# A nanobody against a Sesamum integrase zinc-binding domain-containing protein

The binder covers a largely helical surface of the target, an integrase zinc-binding domain-containing protein from Sesamum. Lysines and arginines dominate this surface, interspersed with aliphatic and aromatic side chains.

Target sequence: MTLSWTTPIVRFLREGTLPKDFKEARKMKIRSAWFVLIDGDLYKRGFSSPLLKCLNPDKVEYVLREIHEGSCGNHFGARSLSKKVLRQGYYWPTMIKDASALVRKCAPC

Starting nanobody: DVQLVESGGGLVQPGGSLRLSCAASGRTISDYAMGWFRQAPGKAREFVVAINWDGSTRDAVSLEGRFTISRDNAKNTVYLQINSLRPEDTAVYYCASMEGGDFDYLGFEDFYDYWGQGTLVTVSS

In silico complex, binder last:
């Protein structure tokens, strides 16, 4: 079984399983209200927005690179890249940080 | 090593205004969500207002828009403007930071991973 940030959320949605630490359990209950499983795939609800497909770490770099190279980034591109990822329908908790790191590594940026 | 240092608290008269500051280090505030919470004596800590990485803001409905958040990215500093101060606003005010800032989570202290030590605001009666 491959563990990722989605694993505890999926377990909670399917089985009601919570972390043993009471603070983490409360956080999980709050977080999970914004997620739904559709045909085995995890999606995040946004406020008045379409569902976002949750990405596991193994796909994050690929998706970020594909969106970034299609748009040619600059230093202001980190926020623009993050908004484009959302518009393409993707979500993961560290997407802003990961977009910033990618833009900083990009020499033309 | 993330540090958040609040300042600007003090004694004020009812109807007055006050601006609190939160100087951040170890995080570039424009990449995070930044929030203000408060805790009155004997009460649970409550959400006041937050600003997300994209500049969008959310405030607690019960506070009737008297609390405004802003930021200065060049100074890496977040501000809380408090207007029309009332005695019930007496509390310790805390600045907090959240990685990954999602607008829907801005009002939940559980998602803030770094906290300042707080600054006391006292509104005399």
């Amino acid at each position: 079984m491959t563990l990722s940030w989605t694993t505890p959320i999926v377990r909670f949605l399917r089985e009601g399983t919570l972390p043993k630490d009471f603070k983490e359990a409360r956080k999980m209950k709050i977080r999970s209200a914004w997620f739904v499983l559709i045909d085995g795939d995890l999606y995040k609800r946004g406020f008045s927005s379409p569902l976002l497909k949750c990405l596991n770490p193994d796909k994050v770099e690929y998706v970020l690179r594909e969106i970034h190279e299609g748009s040619c980034g600059n230093h202001f591109g980190a926020r623009s890249l993050s908004k484009k990822v959302l518009r393409q329908g993707y979500y993961w908790p560290t997407m802003i940080k990961d977009a910033s790191a990618l833009v900083r590594k990009c020499a033309p940026c | 090593d993330v540090q958040l240092v609040e300042s600007g608290g003090g004694l004020v008269q009812p109807g007055g205004s006050l601006r609190l500051s939160c100087a951040a280090s170890g995080r570039t505030i424009s990449d995070y969500a930044m929030g203000w919470f408060r805790q009155a004596p004997g009460k649970a800590r409550e959400f006041v207002v937050a600003i997300n990485w994209d500049g969008s803001t959310r405030d607690a409905v019960s506070l009737e828009g008297r609390f405004t958040i802003s930021r200065d990215n060049a100074k890496n500093t977040v501000y809380l403007q408090i207007n029309s101060l009332r005695p019930e606003d007496t509390a310790v005010y805390y600045c907090a930071s959240m990685e990954g800032g999602d607008f829907d989570y801005l009002g939940f202290e559980d998602f803030y991973d770094y906290w300042g030590q707080g600054t006391l605001v006292t509104v005399s009666s």

All structures and binding outcomes here come from prediction, and none has been measured. Numbering runs sequentially along each chain, with no antibody scheme. Replacements are always in the binder, and each variant is compared with the baseline, the best design so far.

## S30W/D31H/D104S

In CDR1, S30 grazes target R79, and D31 grazes target I96 and S100. In CDR3, D104 rests on target W34 and hydrogen-bonds to the target's F47 backbone. The model suggests that S30W/D31H/D104S raises affinity, and this becomes the baseline.

W30 covers target A78, R79 and I96, with a backbone hydrogen bond to R79, while H31 also meets I96. S104 keeps target W34 and hydrogen-bonds to target K44, and binder F103 gains target F47. Greater nonpolar burial plausibly helps, though no single replacement can be credited.

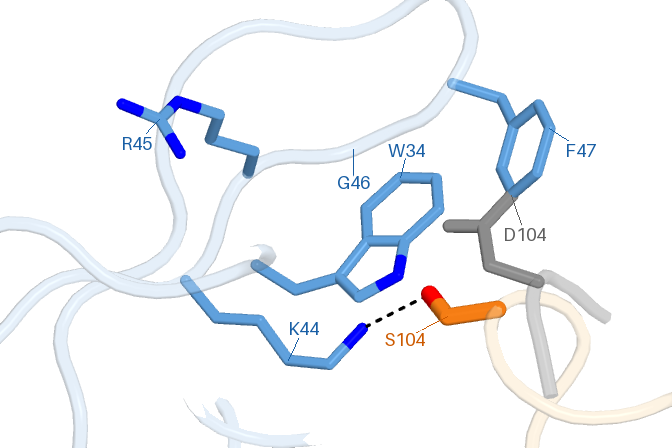
D104S near target W34, K44 and F47, with the old side chain gray, the new one orange and target residues blue. Dashes in these pictures mark polar contacts in a single prediction; the description keeps to bonds found in a majority of the models.

## W53E/D54G

In CDR2, W53 lies against target R79, S82 and I96, while D54 brushes target K83. With W53E/D54G, the predicted association deteriorates sharply. No reliable pose emerges. Glutamate complements the local charge but probably cannot replace the broad indole surface, and glycine may loosen the loop.

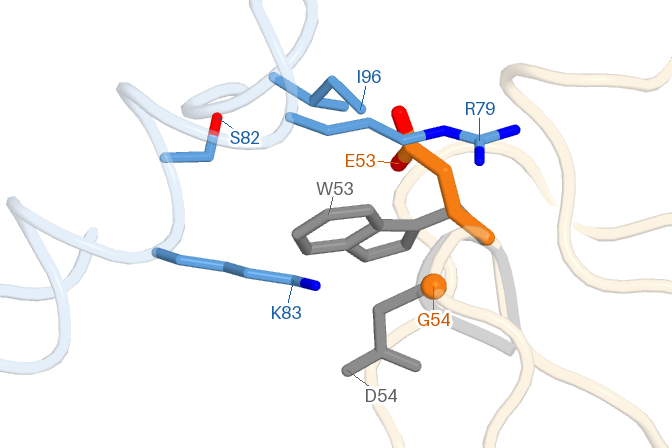
W53E/D54G overlaid on the baseline pose, near target R79, S82, K83 and I96.

## W30Q/S104M

W30 covers target A78, R79 and I96, and S104 contacts target W34 and K44. Per the model, W30Q/S104M probably lowers affinity. Q30 finds no lasting partner, while M104 lies along target W34, G46 and F47 without the K44 hydrogen bond. Either loss could be responsible.

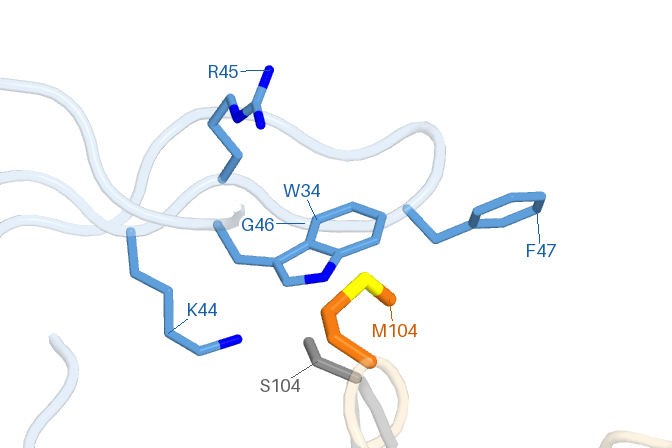
S104M near target W34, K44, G46 and F47.

## D110P

D110, in CDR3, leans on target R26 and forms a salt bridge with it. If you make D110P, predicted binding goes down. Proline touches target K27 instead, and binder Y105 loses its hydrogen bond to the target's R31 backbone. Proline's constraint on the loop may matter more than either lost bond.

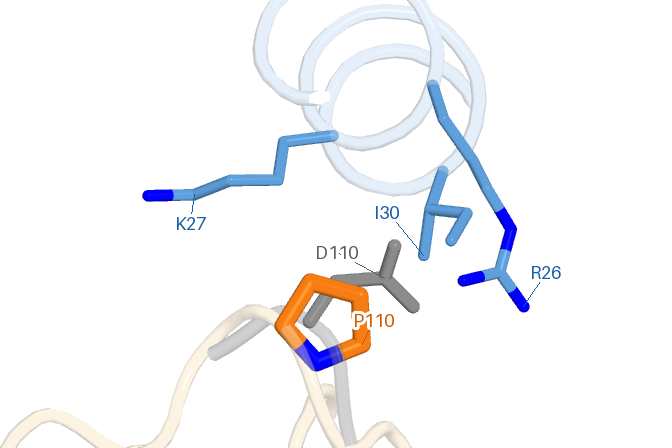
D110P near target R26, K27 and I30.

## D102Y/Y105K

In CDR3, D102 pairs with target K44 and hydrogen-bonds to target Y91. Y105 lies across target I30, R31 and W34, bonding to the R31 backbone. Once D102Y/Y105K is in the sequence, affinity is expected to be far lower. The model cannot place the binder with confidence. Removing an acid and adding a base likely suits this positive surface poorly.

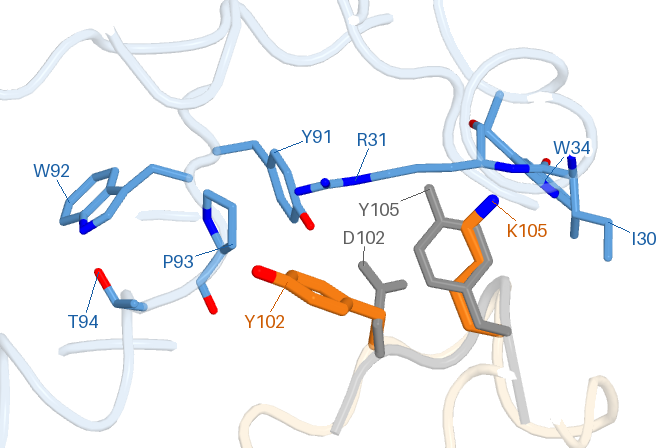
D102Y/Y105K overlaid on the baseline pose, near target I30, R31, W34 and Y91.

## Y105R/F111L

Y105 and F111 share target I30 and R31, with Y105 also reaching target W34 and F111 target K27. The binder with Y105R/F111L is predicted to bind much less avidly than the baseline. Its pose is unresolved. Two aromatic rings are gone, and arginine may be repelled by target R31.

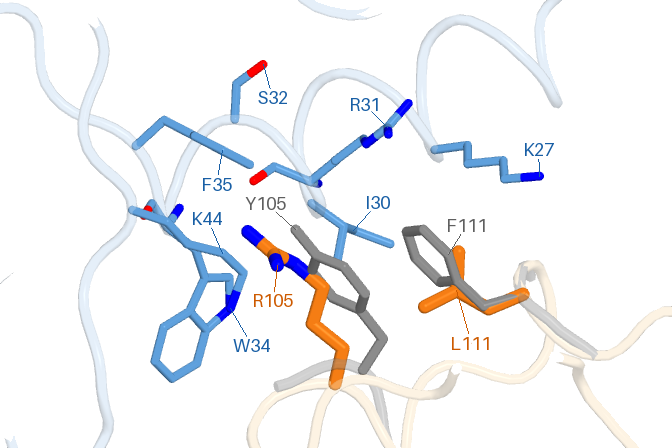
Y105R/F111L overlaid on the baseline pose, near target K27, I30, R31 and W34.

## D102W/F103E

D102 bonds to target K44 and Y91, and neighboring F103 rests on target F47. The model suggests that D102W/F103E leaves affinity far lower than before, with no dependable pose. Tryptophan cannot form the salt bridge, and an acid one position along apparently does not compensate.

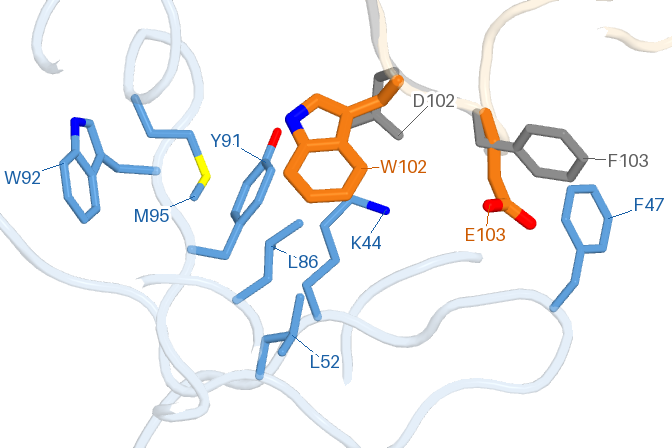
D102W/F103E near target K44, F47 and Y91.

## W30S/F111L

W30 spans target A78, R79 and I96, while F111 covers target K27, I30 and R31. With W30S/F111L, the modelled association weakens.

S30 only skims target I96, whereas L111 keeps all three partners. Binder E99 gains a salt bridge to target K97, and D110 reaches target I30. The lost tryptophan is the likelier cause. Because a pose survives with L111, Y105R probably drove the earlier failure of Y105R/F111L.

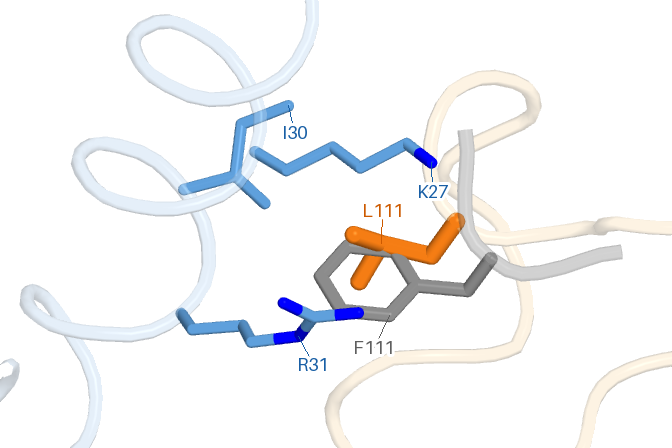
F111L near target K27, I30 and R31.

## F103I/F108H

These CDR3 phenylalanines rest on target F47 and I30, respectively. Per the model, F103I/F108H probably boosts affinity, and both replacements enter the baseline.

H108 retains target I30. I103 scarcely reaches target F47, which binder R58 now contacts. D110 shifts its packing from target R26 to K23, and Y105 loses its bond to the target's R31 backbone. These exchanges do not clearly explain the gain.

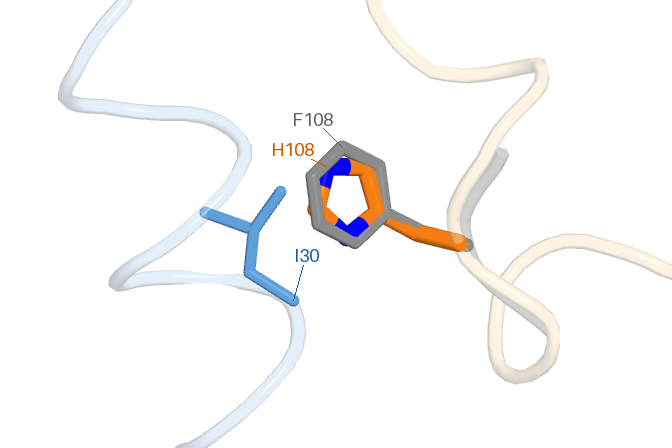
F108H beside target I30.

## A33P/D110I

A33, in CDR1, has no stable target contact. D110 touches target K23 and K27 and pairs with target R26. If you make A33P/D110I, predicted binding falls steeply, and no trustworthy pose remains. Proline may distort the base of CDR1, but its effect cannot be separated from that of isoleucine.

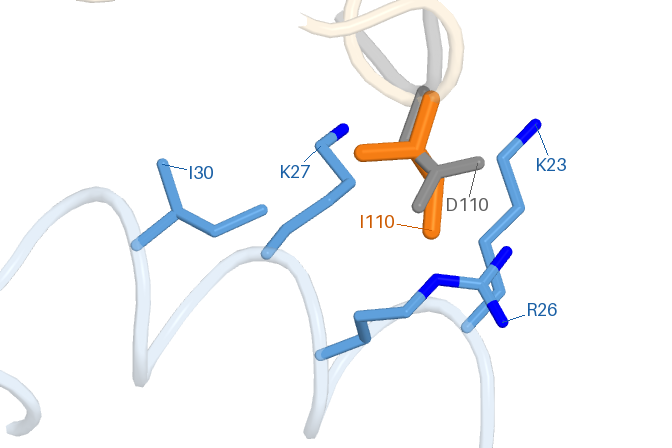
D110I overlaid on the baseline pose, near target K23, R26, K27 and I30.

## R58K/H108F/F111E

R58 contacts target F47, H108 target I30, and F111 target K27, I30 and R31. Once R58K/H108F/F111E is in place, computed affinity is much lower.

The pose shifts. K58 loses contact, F108 meets target K27 and I30, and both E111 and D110 pair with K27, although D110 also nears the target's acidic E24. Binder W30, W53 and S104 lose contacts with target I96, R79 and K44, respectively. New salt bridges seem a poor exchange for nonpolar packing.

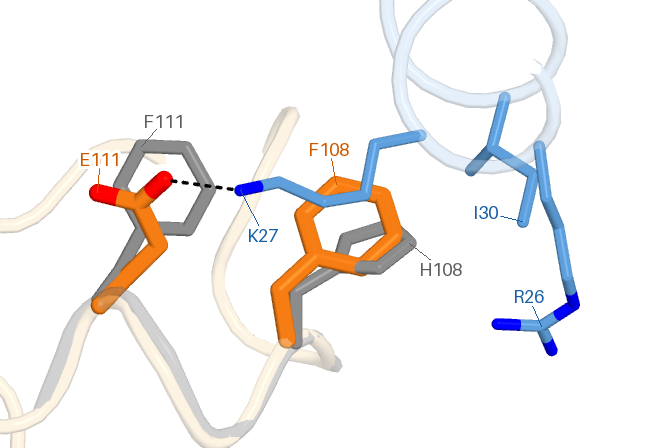
F111E and H108F near target R26, K27 and I30, with the old binder overlaid on the new pose.

## W53F/S104Y

W53 contacts target R79, S82 and I96, with a backbone hydrogen bond to R79. S104 touches target W34 and bonds to target K44. The binder with W53F/S104Y should, by prediction, bind far less avidly. No convincing pose is found. Phenylalanine may underfill one site, tyrosine may crowd the other, or both.

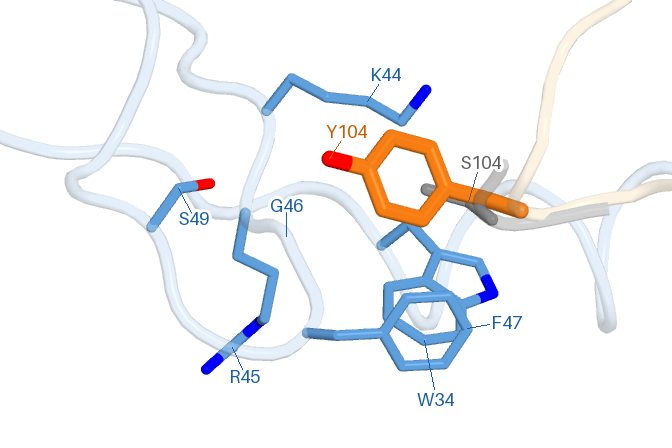
S104Y near target W34, K44 and F47.

## L106G/D110V

L106, in CDR3, has no persistent partner, while D110 contacts target K23, R26 and K27. The model suggests that L106G/D110V leaves affinity higher than before, and the pair is carried forward.

G106 also stays clear of the target. V110 keeps target K23 and K27, presumably through their aliphatic stems, so the R26 salt bridge appears dispensable here. Glycine might ease the loop's conformation, but the contacts leave the gain unexplained.

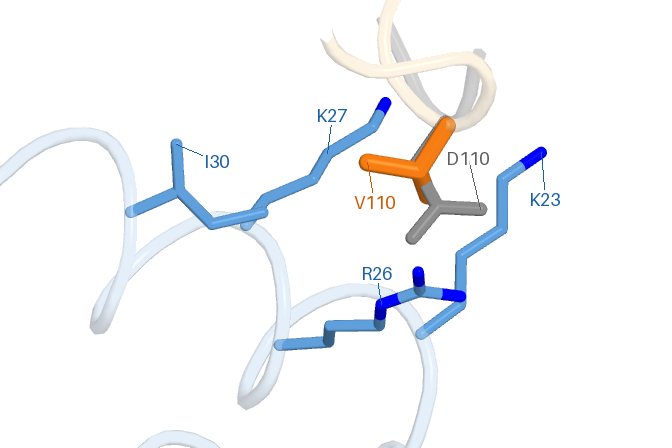
D110V near target K23, R26, K27 and I30.

## D102I/Y105W

D102 still bonds to target K44 and Y91, and Y105 lies on target R31 and W34. With D102I/Y105W, the predicted association deteriorates badly, leaving no credible pose. Isoleucine can make neither polar bond, and tryptophan may be too large for the tyrosine's site.

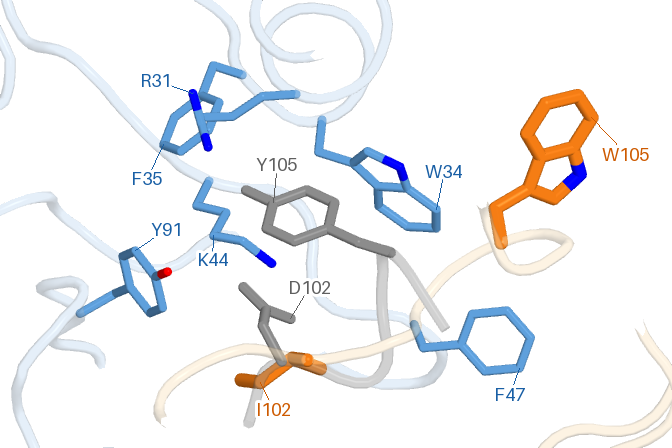
D102I/Y105W overlaid on the baseline pose, near target R31, W34, K44 and Y91.

## E99Q/D102W/S104V

E99 pairs with target K97, D102 bonds to target K44 and Y91, and S104 contacts target W34 and K44. Per the model, E99Q/D102W/S104V probably lowers affinity greatly. The binder cannot be placed reliably. Losing both acids and the serine hydroxyl likely leaves two target lysines without partners.

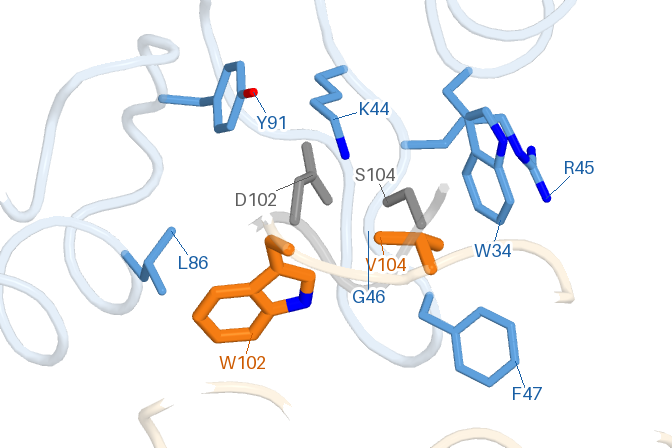
D102W and S104V overlaid on the baseline pose, near target W34, K44 and Y91.

## W53Y

W53 now spans target R79, S82, K83, L86 and I96. If you make W53Y, predicted binding goes down. Tyrosine keeps target R79, S82 and I96 but loses K83, L86 and the backbone hydrogen bond to R79. This lone replacement suggests that the site needs the indole's full breadth.

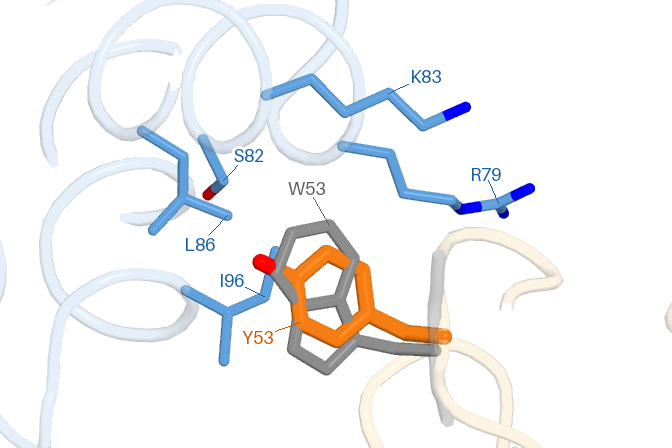
W53Y near target R79, S82, K83, L86 and I96.

## I29F

I29, in CDR1, makes no sustained target contact. Once I29F is in the sequence, affinity is expected to be higher, and the replacement is kept. F29 does not engage the target either, but binder H31 gains a hydrogen bond to target S100. The ring may act indirectly by repositioning CDR1.

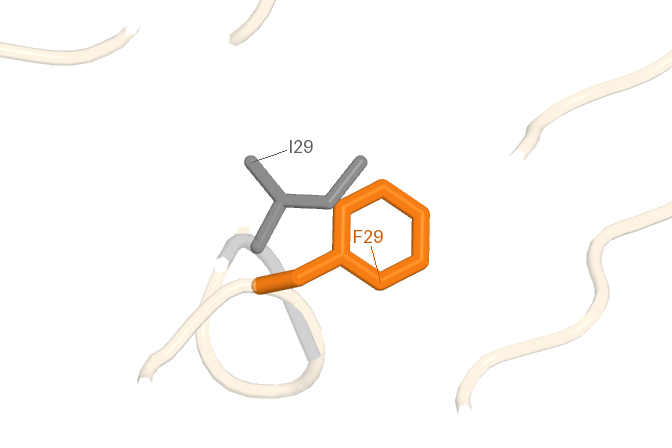
I29F, with no target residue close enough to be drawn.

## The resulting design

The best design carries I29F/S30W/D31H/F103I/D104S/L106G/F108H/D110V. It is predicted to bind far better than the starting nanobody, with moderate confidence in the modelled interface.

Final sequence: DVQLVESGGGLVQPGGSLRLSCAASGRTFWHYAMGWFRQAPGKAREFVVAINWDGSTRDAVSLEGRFTISRDNAKNTVYLQINSLRPEDTAVYYCASMEGGDISYGGHEVFYDYWGQGTLVTVSS

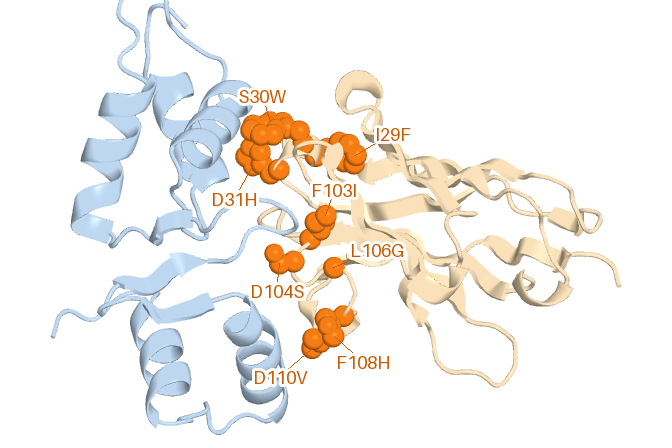
The final complex, with the target pale blue, the binder pale orange and side chains that differ from the start as orange spheres.

## What this target wants from a binder

The predictions favor broad aromatic cover of the target surface around R79 and I96, supplied by binder W30 and W53 with H31 alongside. On the target helix bearing K23, K27, I30, R31 and W34, they favor tyrosine at binder position 105 and nonpolar packing from F111, supported by H108 and V110. Binder R58 covers target F47.

Charge appears useful at particular sites: binder D102 and the small, polar S104 at target K44, and binder E99 at target K97. Every variant lacking D102 fares much worse in the model, although each carries other replacements too.

The predictions argue against smaller side chains at binder positions 30 and 53, bases at 105, bulk at 104 and proline at 110. Despite the target's positive charge, they also disfavor trading the binder's aromatic contacts for acids.